Client: The target is gamma-glutamylcyclotransferase from Omphalotaceae.

Target sequence: MSTSVTSPTLYFGYGSNIWRNQMERRCPESKFIGVGLLKDWRWFLNERGVANIANSEGNEVYGFIYELNARDEATLDRFEGAPDIYQKVYDVPVKVTVRSGKGPIDEGEIVNTMVYVDHEKVKDGKIREEYIARLHFAMEDGIKEGIPKEYFDKYFSPFVPSQV

Starting minibinder: GVSNREVDELKAELRRAAAREKNAQTHQQLLDFVQLLDTLQYLLNEGADRMSRARKEEVQSFLEEAVRRARAFLRAVAAAQ

Structure prediction before any mutation:
């Protein structure tokens, strides 16, 4: 009789879960793998005032890759309102541009990830007030781990107010 | 079941506790509960017509659990004062 073991999920986070402290609080057993690059997608703030992505030839999305166990994935689904708000898209190919630590995944490798995407709320919208601070923390961690600052300047900064 | 008014009052209490809290971890944990309650409440208010009866009951149970955990956390924070 075979033992059923849930394999870990590689999750690509492109919004406030780039803020590692938030991710550690939500998913305490998660493992940070590194920086990922998703080509031909575009980052935007949607009608709910939070991050979304959609297919967009010529654009790109940077984010963080985390390994999740079943417990942490279930918790993350609750924070994301999945499947009712965000839907889970599987087998999304993401290039590892910076590898953090050791493990079987190499820098430069393309890995299949799970990504949360809102297929319904796909129009541009104004950022939610409470989300502003979280995205600034996320941008700080993103730059620290190797997301190019120019990426945030292009896609985030025009729509995320400064914290002054 | 837990009403929208009860959830709104709990979120306000969590926000007030967060505003007083000097410990950065505890401050963020209080706001994490607000975020989770916001999401579950949104699902039940805006998404209920698109959900099966079983899914609605499941989301309601998630909300009730989140409320219980948030209230327990508030008590722990108050006891540490």

Consultant: Every structure and binding outcome here is a model's prediction, with nothing measured in an assay.

Client: For the first step, should I prioritize E58Q when choosing which binders to make?

Consultant: No, predicted binding falls sharply. Binder position 58, in helix 3, makes no lasting target contact as either glutamate or glutamine. The replacement removes a negative charge, but the contacts don't explain the loss.

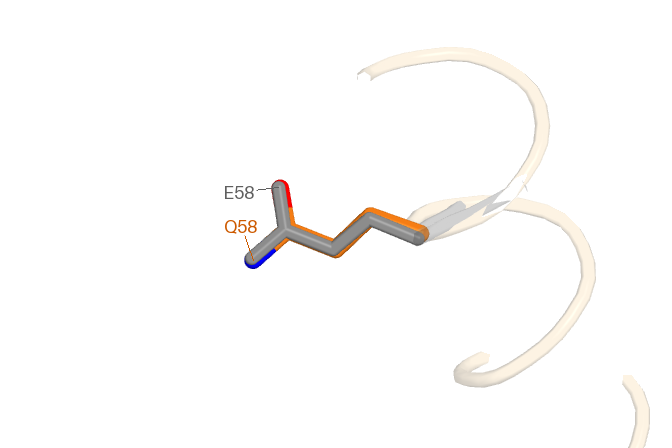
E58Q, with the old side chain gray and the new one orange; target residues, blue in close-ups, are too distant to appear. In every panel, a dashed line is a polar contact in that particular model; the discussion ignores those that don't recur across predictions.

Client: With Q35E, does the binder become less sticky toward the target?

Consultant: Yes, it is predicted to be less sticky. In helix 2, Q35 hydrogen-bonds to target R26 and rests against target R134. Glutamate forms salt bridges with both, and binder Q25 gains a hydrogen bond to target N21, but binder T39 loses its bond to the target's F79 backbone. The new charge pairs may not repay the cost of shedding water.

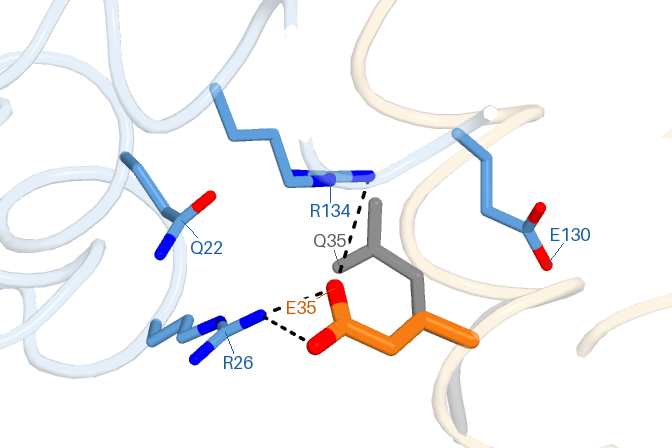
Q35E beside target Q22, R26, E130 and R134.

Client: I'm tempted to drop Q35Y. Would I miss a better binder?

Consultant: No, drop it; modelled binding declines. Tyrosine lies against target F79 and R134 but gives up the hydrogen bond to target R26. Binder D32 gains a salt bridge to that arginine, while binder T39 again loses its backbone bond. A bulky ring may fit this polar spot poorly.

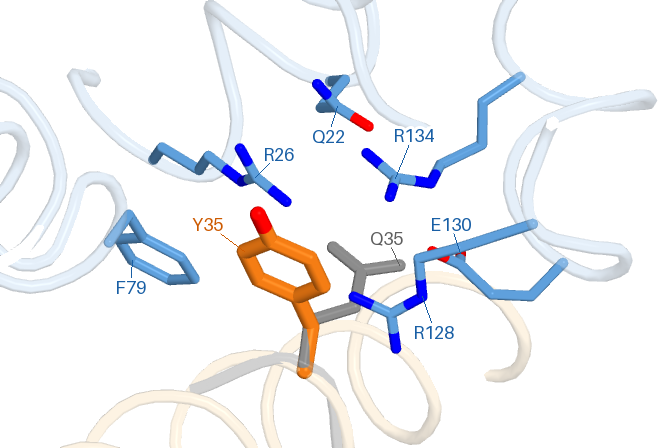
Q35Y among target residues including R26, F79 and R134.

Client: Does R50L compromise binding relative to the running best?

Consultant: Yes, severely, in the prediction. Binder R50, in helix 2, forms a salt bridge with target E120. Leucine cannot pair with that charge and finds no stable partner, although binder Q25 gains contact with target R25. This step alone can't separate losing arginine from introducing leucine.

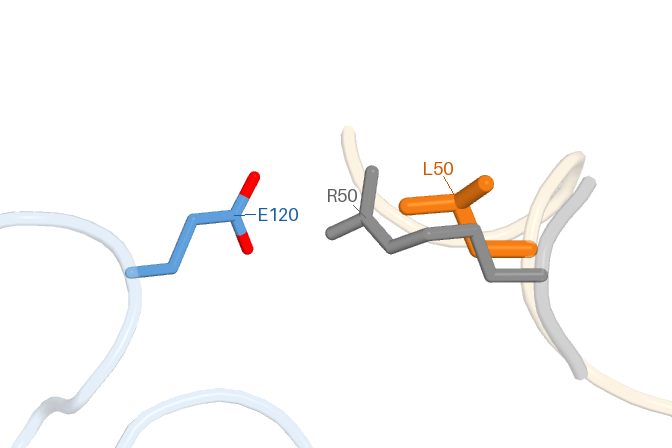
R50L near target E120.

Client: Should Q28E be a priority?

Consultant: No, computed binding falls. At this helix 2 position, glutamate sits against target W19 and R25 just as glutamine does. Elsewhere, binder R15 gains a salt bridge to target E130, and binder Q25 a hydrogen bond to target N21. Possibly a charge beside the tryptophan ring costs more than those gains return.

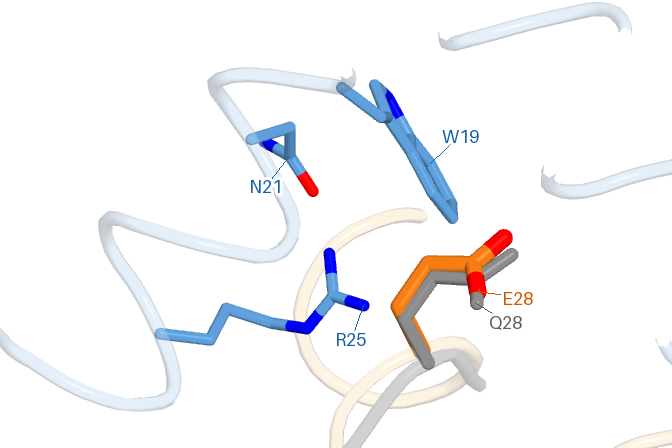
Q28E beside target W19, N21 and R25.

Client: Does R50G make the binder less sticky?

Consultant: No, it is predicted to be about equally sticky, and the starting design remains the running best. Glycine loses the salt bridge to target E120, and binder T39 loses its bond to the target's F79 backbone, so neither seems essential. The R50L penalty therefore probably reflects something about leucine, perhaps its greasy bulk.

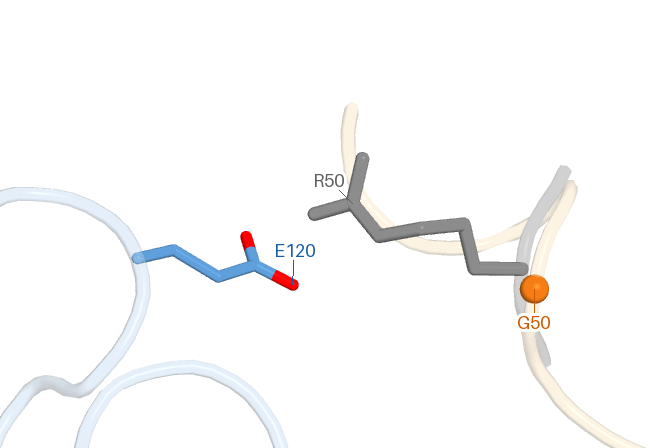
R50G near target E120.

Client: Would dropping L43Q mean missing a better binder?

Consultant: Yes, keep it; it is expected to bind better and becomes the running best. In helix 2, leucine simply leans on target D84 and I85. Glutamine keeps those contacts, reaches target G81, and hydrogen-bonds to both the G81 backbone and D84. Its amide likely satisfies polar groups on this loop that leucine cannot.

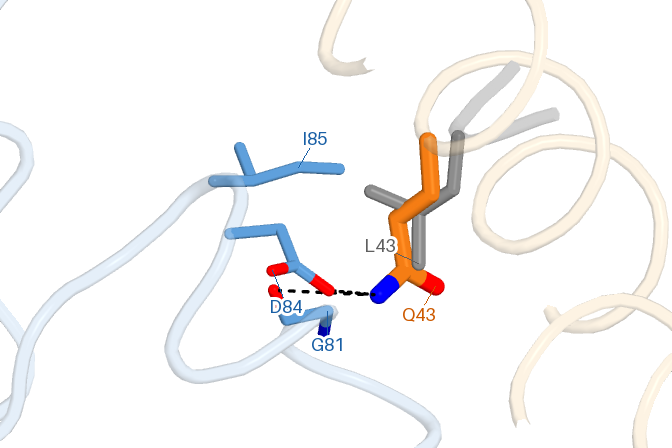
L43Q against target G81, D84 and I85.

Client: With L43Q carried forward, does R55A compromise binding?

Consultant: Yes, the predicted loss is large. From helix 3, R55 hydrogen-bonds to the target's A82 backbone and forms a salt bridge with target D84. Alanine does neither. Binder Q35 also loses contact with target R134, and binder T39 its bond to target F79, suggesting that the arginine steadies the wider interface.

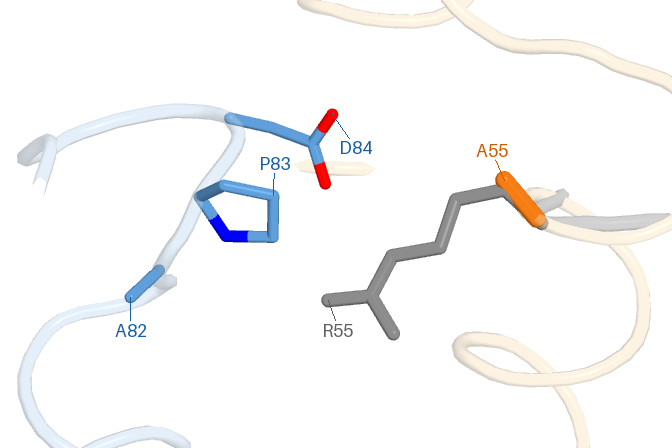
R55A beside target A82, P83 and D84.

Client: Should I put Q28W high on my list?

Consultant: Yes, predicted binding rises, making Q28W/L43Q the running best. Tryptophan keeps glutamine's contacts with target W19 and R25 and extends to A133, R134 and F137. Its broad ring plausibly covers a partly aromatic patch that glutamine cannot span. Binder R15, Q25 and L31 also gain contacts with target E130, R25 and R134 respectively, while binder Q35 loses touch with R134.

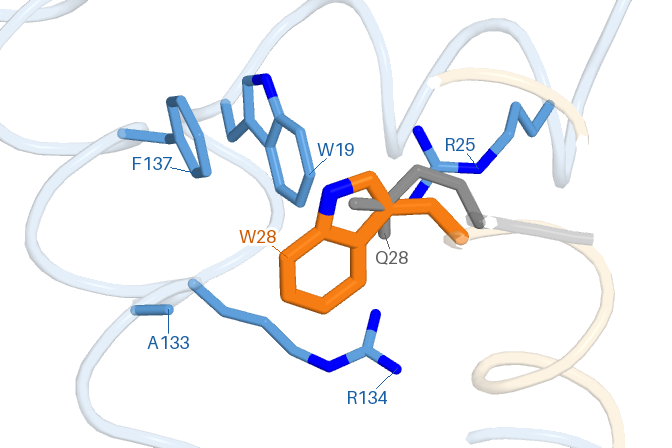
Q28W among target W19, R25, A133, R134 and F137.

Client: On this new background, is the Q35E variant less sticky?

Consultant: No, modelled binding is about equal, so Q35 stays. Glutamate trades the hydrogen bond to target R26 for salt bridges with R26 and R134, and binder D32 also pairs with R26. The earlier penalty is gone, so context seems to matter, but extra salt bridges again bring no gain.

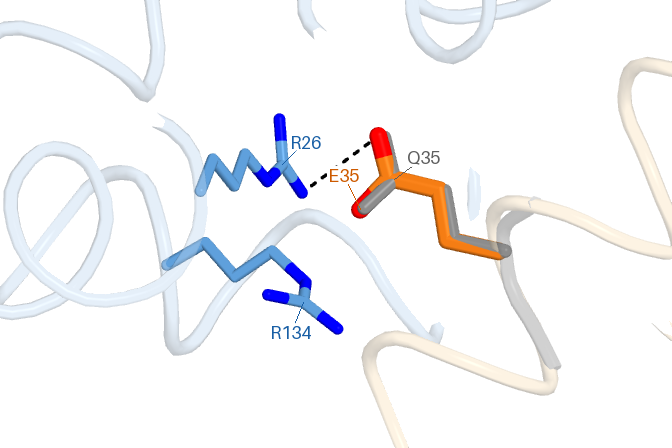
Q35E with target R26 and R134.

Client: If I leave out F62V, do I miss a better binder?

Consultant: No, it is predicted to bind about the same. From helix 3, both phenylalanine and valine rest against target R78, so the aromatic ring appears dispensable.

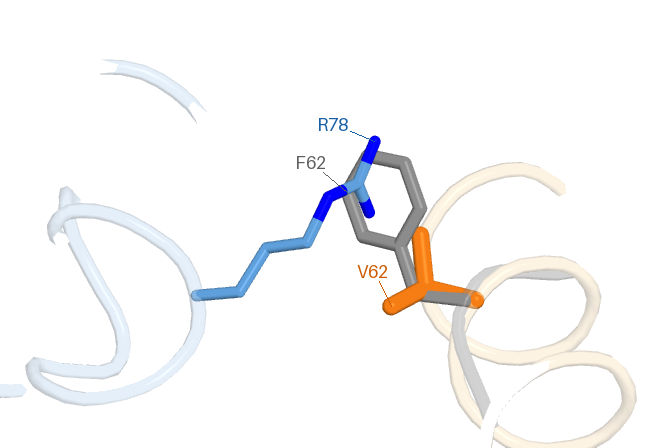
F62V beside target R78.

Client: Does Q35N weaken binding relative to the running best?

Consultant: No, it roughly matches it in the prediction. Asparagine is one carbon shorter than glutamine but still hydrogen-bonds to target R26, which may be all this position needs.

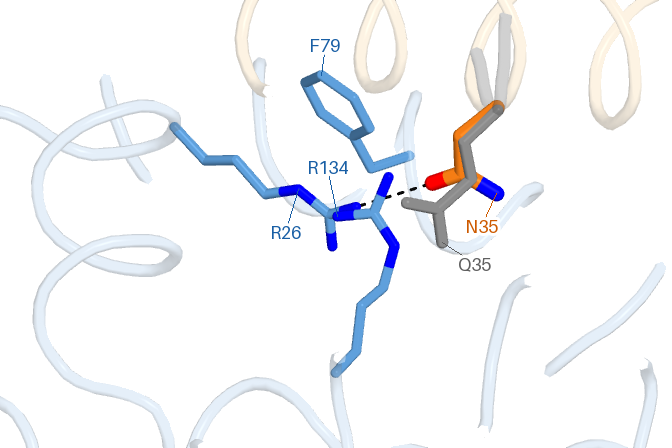
Q35N near target R26, F79 and R134.

Client: Is there reason to prioritize A76E?

Consultant: None in particular; computed binding is essentially unchanged. Neither alanine nor glutamate at this helix 3 position keeps any contact with the target, which fits that result.

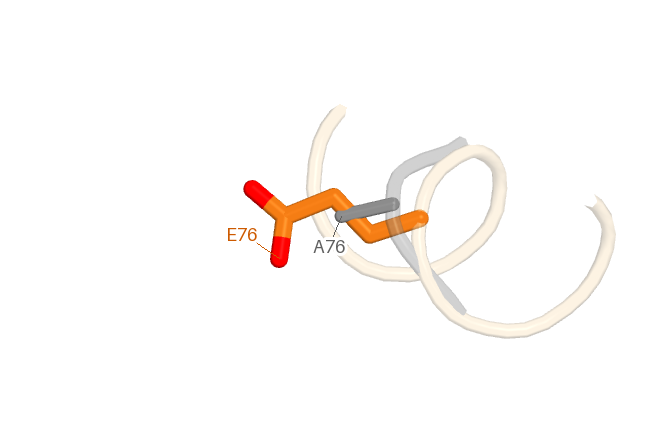
A76E, with no target residue near enough to show.

Client: Does the binder lose stickiness with F62D?

Consultant: No, it is expected to be about as sticky. Phenylalanine lies against target R78, whereas aspartate only grazes it, forming no salt bridge despite the opposite charges. Together with F62V, this suggests the contact contributes little.

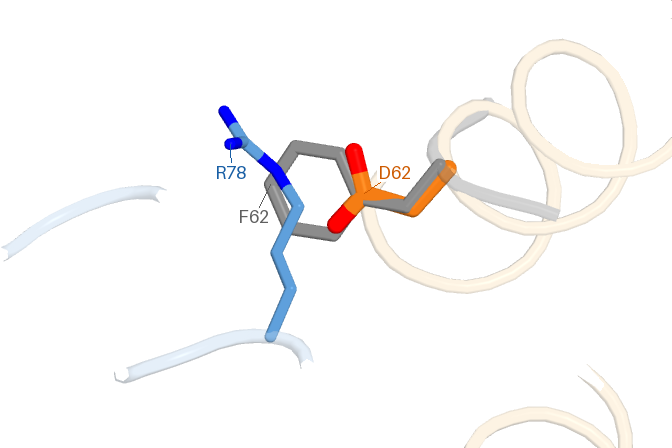
F62D beside target R78.

Client: Would cutting L31K from the panel cost me a better binder?

Consultant: No, predicted binding is about the same. This helix 2 residue hydrogen-bonds to target R134 through its own backbone, which lysine supplies as readily as leucine. Binder D32 gains a salt bridge to target R26 without evident benefit.

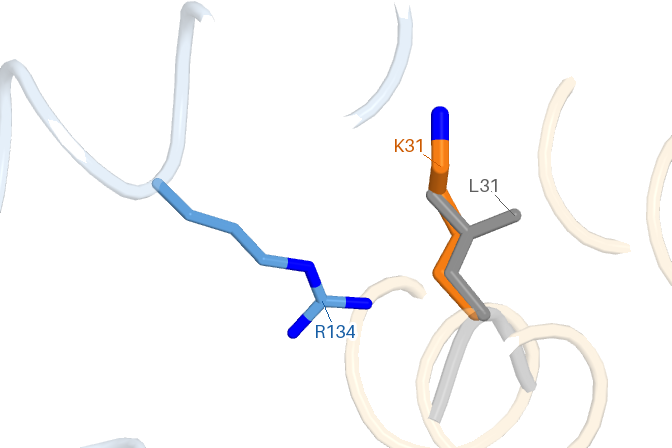
L31K near target R134.

Client: Does T39W compromise binding against the running best, still Q28W/L43Q?

Consultant: Yes, modelled binding drops steeply. In helix 2, threonine only brushes target R78 through G81 and I85. Tryptophan presses against target R48, V50 and I85, and binder Y42 gains a hydrogen bond to target R48. Those added contacts don't explain the drop; perhaps the large ring disturbs how the helix seats against the target's loop.

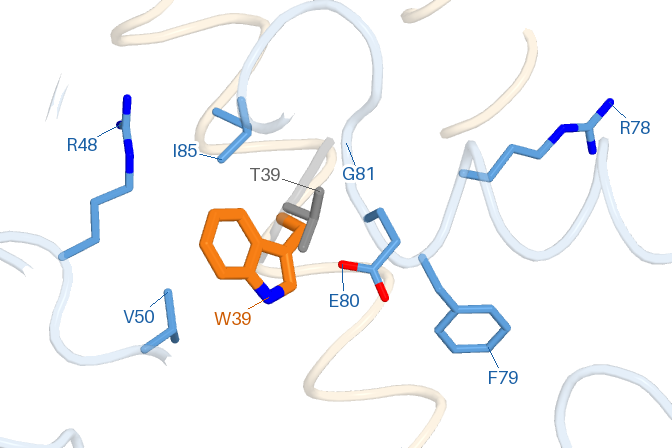
T39W among target residues including R48, V50, F79 and I85.

Client: Which design is best overall?

Consultant: Q28W/L43Q, which is predicted to bind far better than the start, with a confidently modelled interface.

Final sequence: GVSNREVDELKAELRRAAAREKNAQTHWQLLDFVQLLDTLQYQLNEGADRMSRARKEEVQSFLEEAVRRARAFLRAVAAAQ

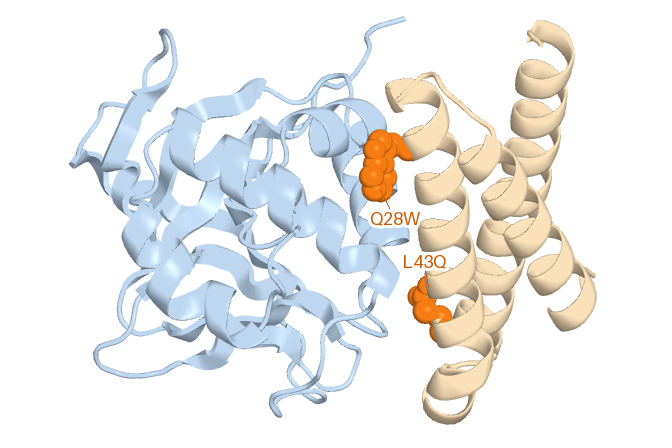
The final complex, with the target pale blue, the binder pale orange and the Q28W/L43Q side chains as orange spheres.

Client: So what does this target want from a binder?

Consultant: The predictions favor a large aromatic at binder position 28, spanning target W19 and F137, and a hydrogen-bonding amide at 43 for target G81 and D84. They also favor arginine at 55 to hold the same loop through A82 and D84. A neutral amide suits position 35, facing target R26. Binder D32, L36, D38 and Y42 line the interface too, but no replacement tests them, while positions 31, 62 and 76 tolerate those tried.

The predictions argue against glutamate at 28, tyrosine at 35, tryptophan at 39, leucine at 50, alanine at 55 and, for unclear reasons, glutamine at 58. Although this target surface is rich in arginine, no added acidic residue improves predicted binding; the gains appear to come from matching its shape and hydrogen-bonding groups.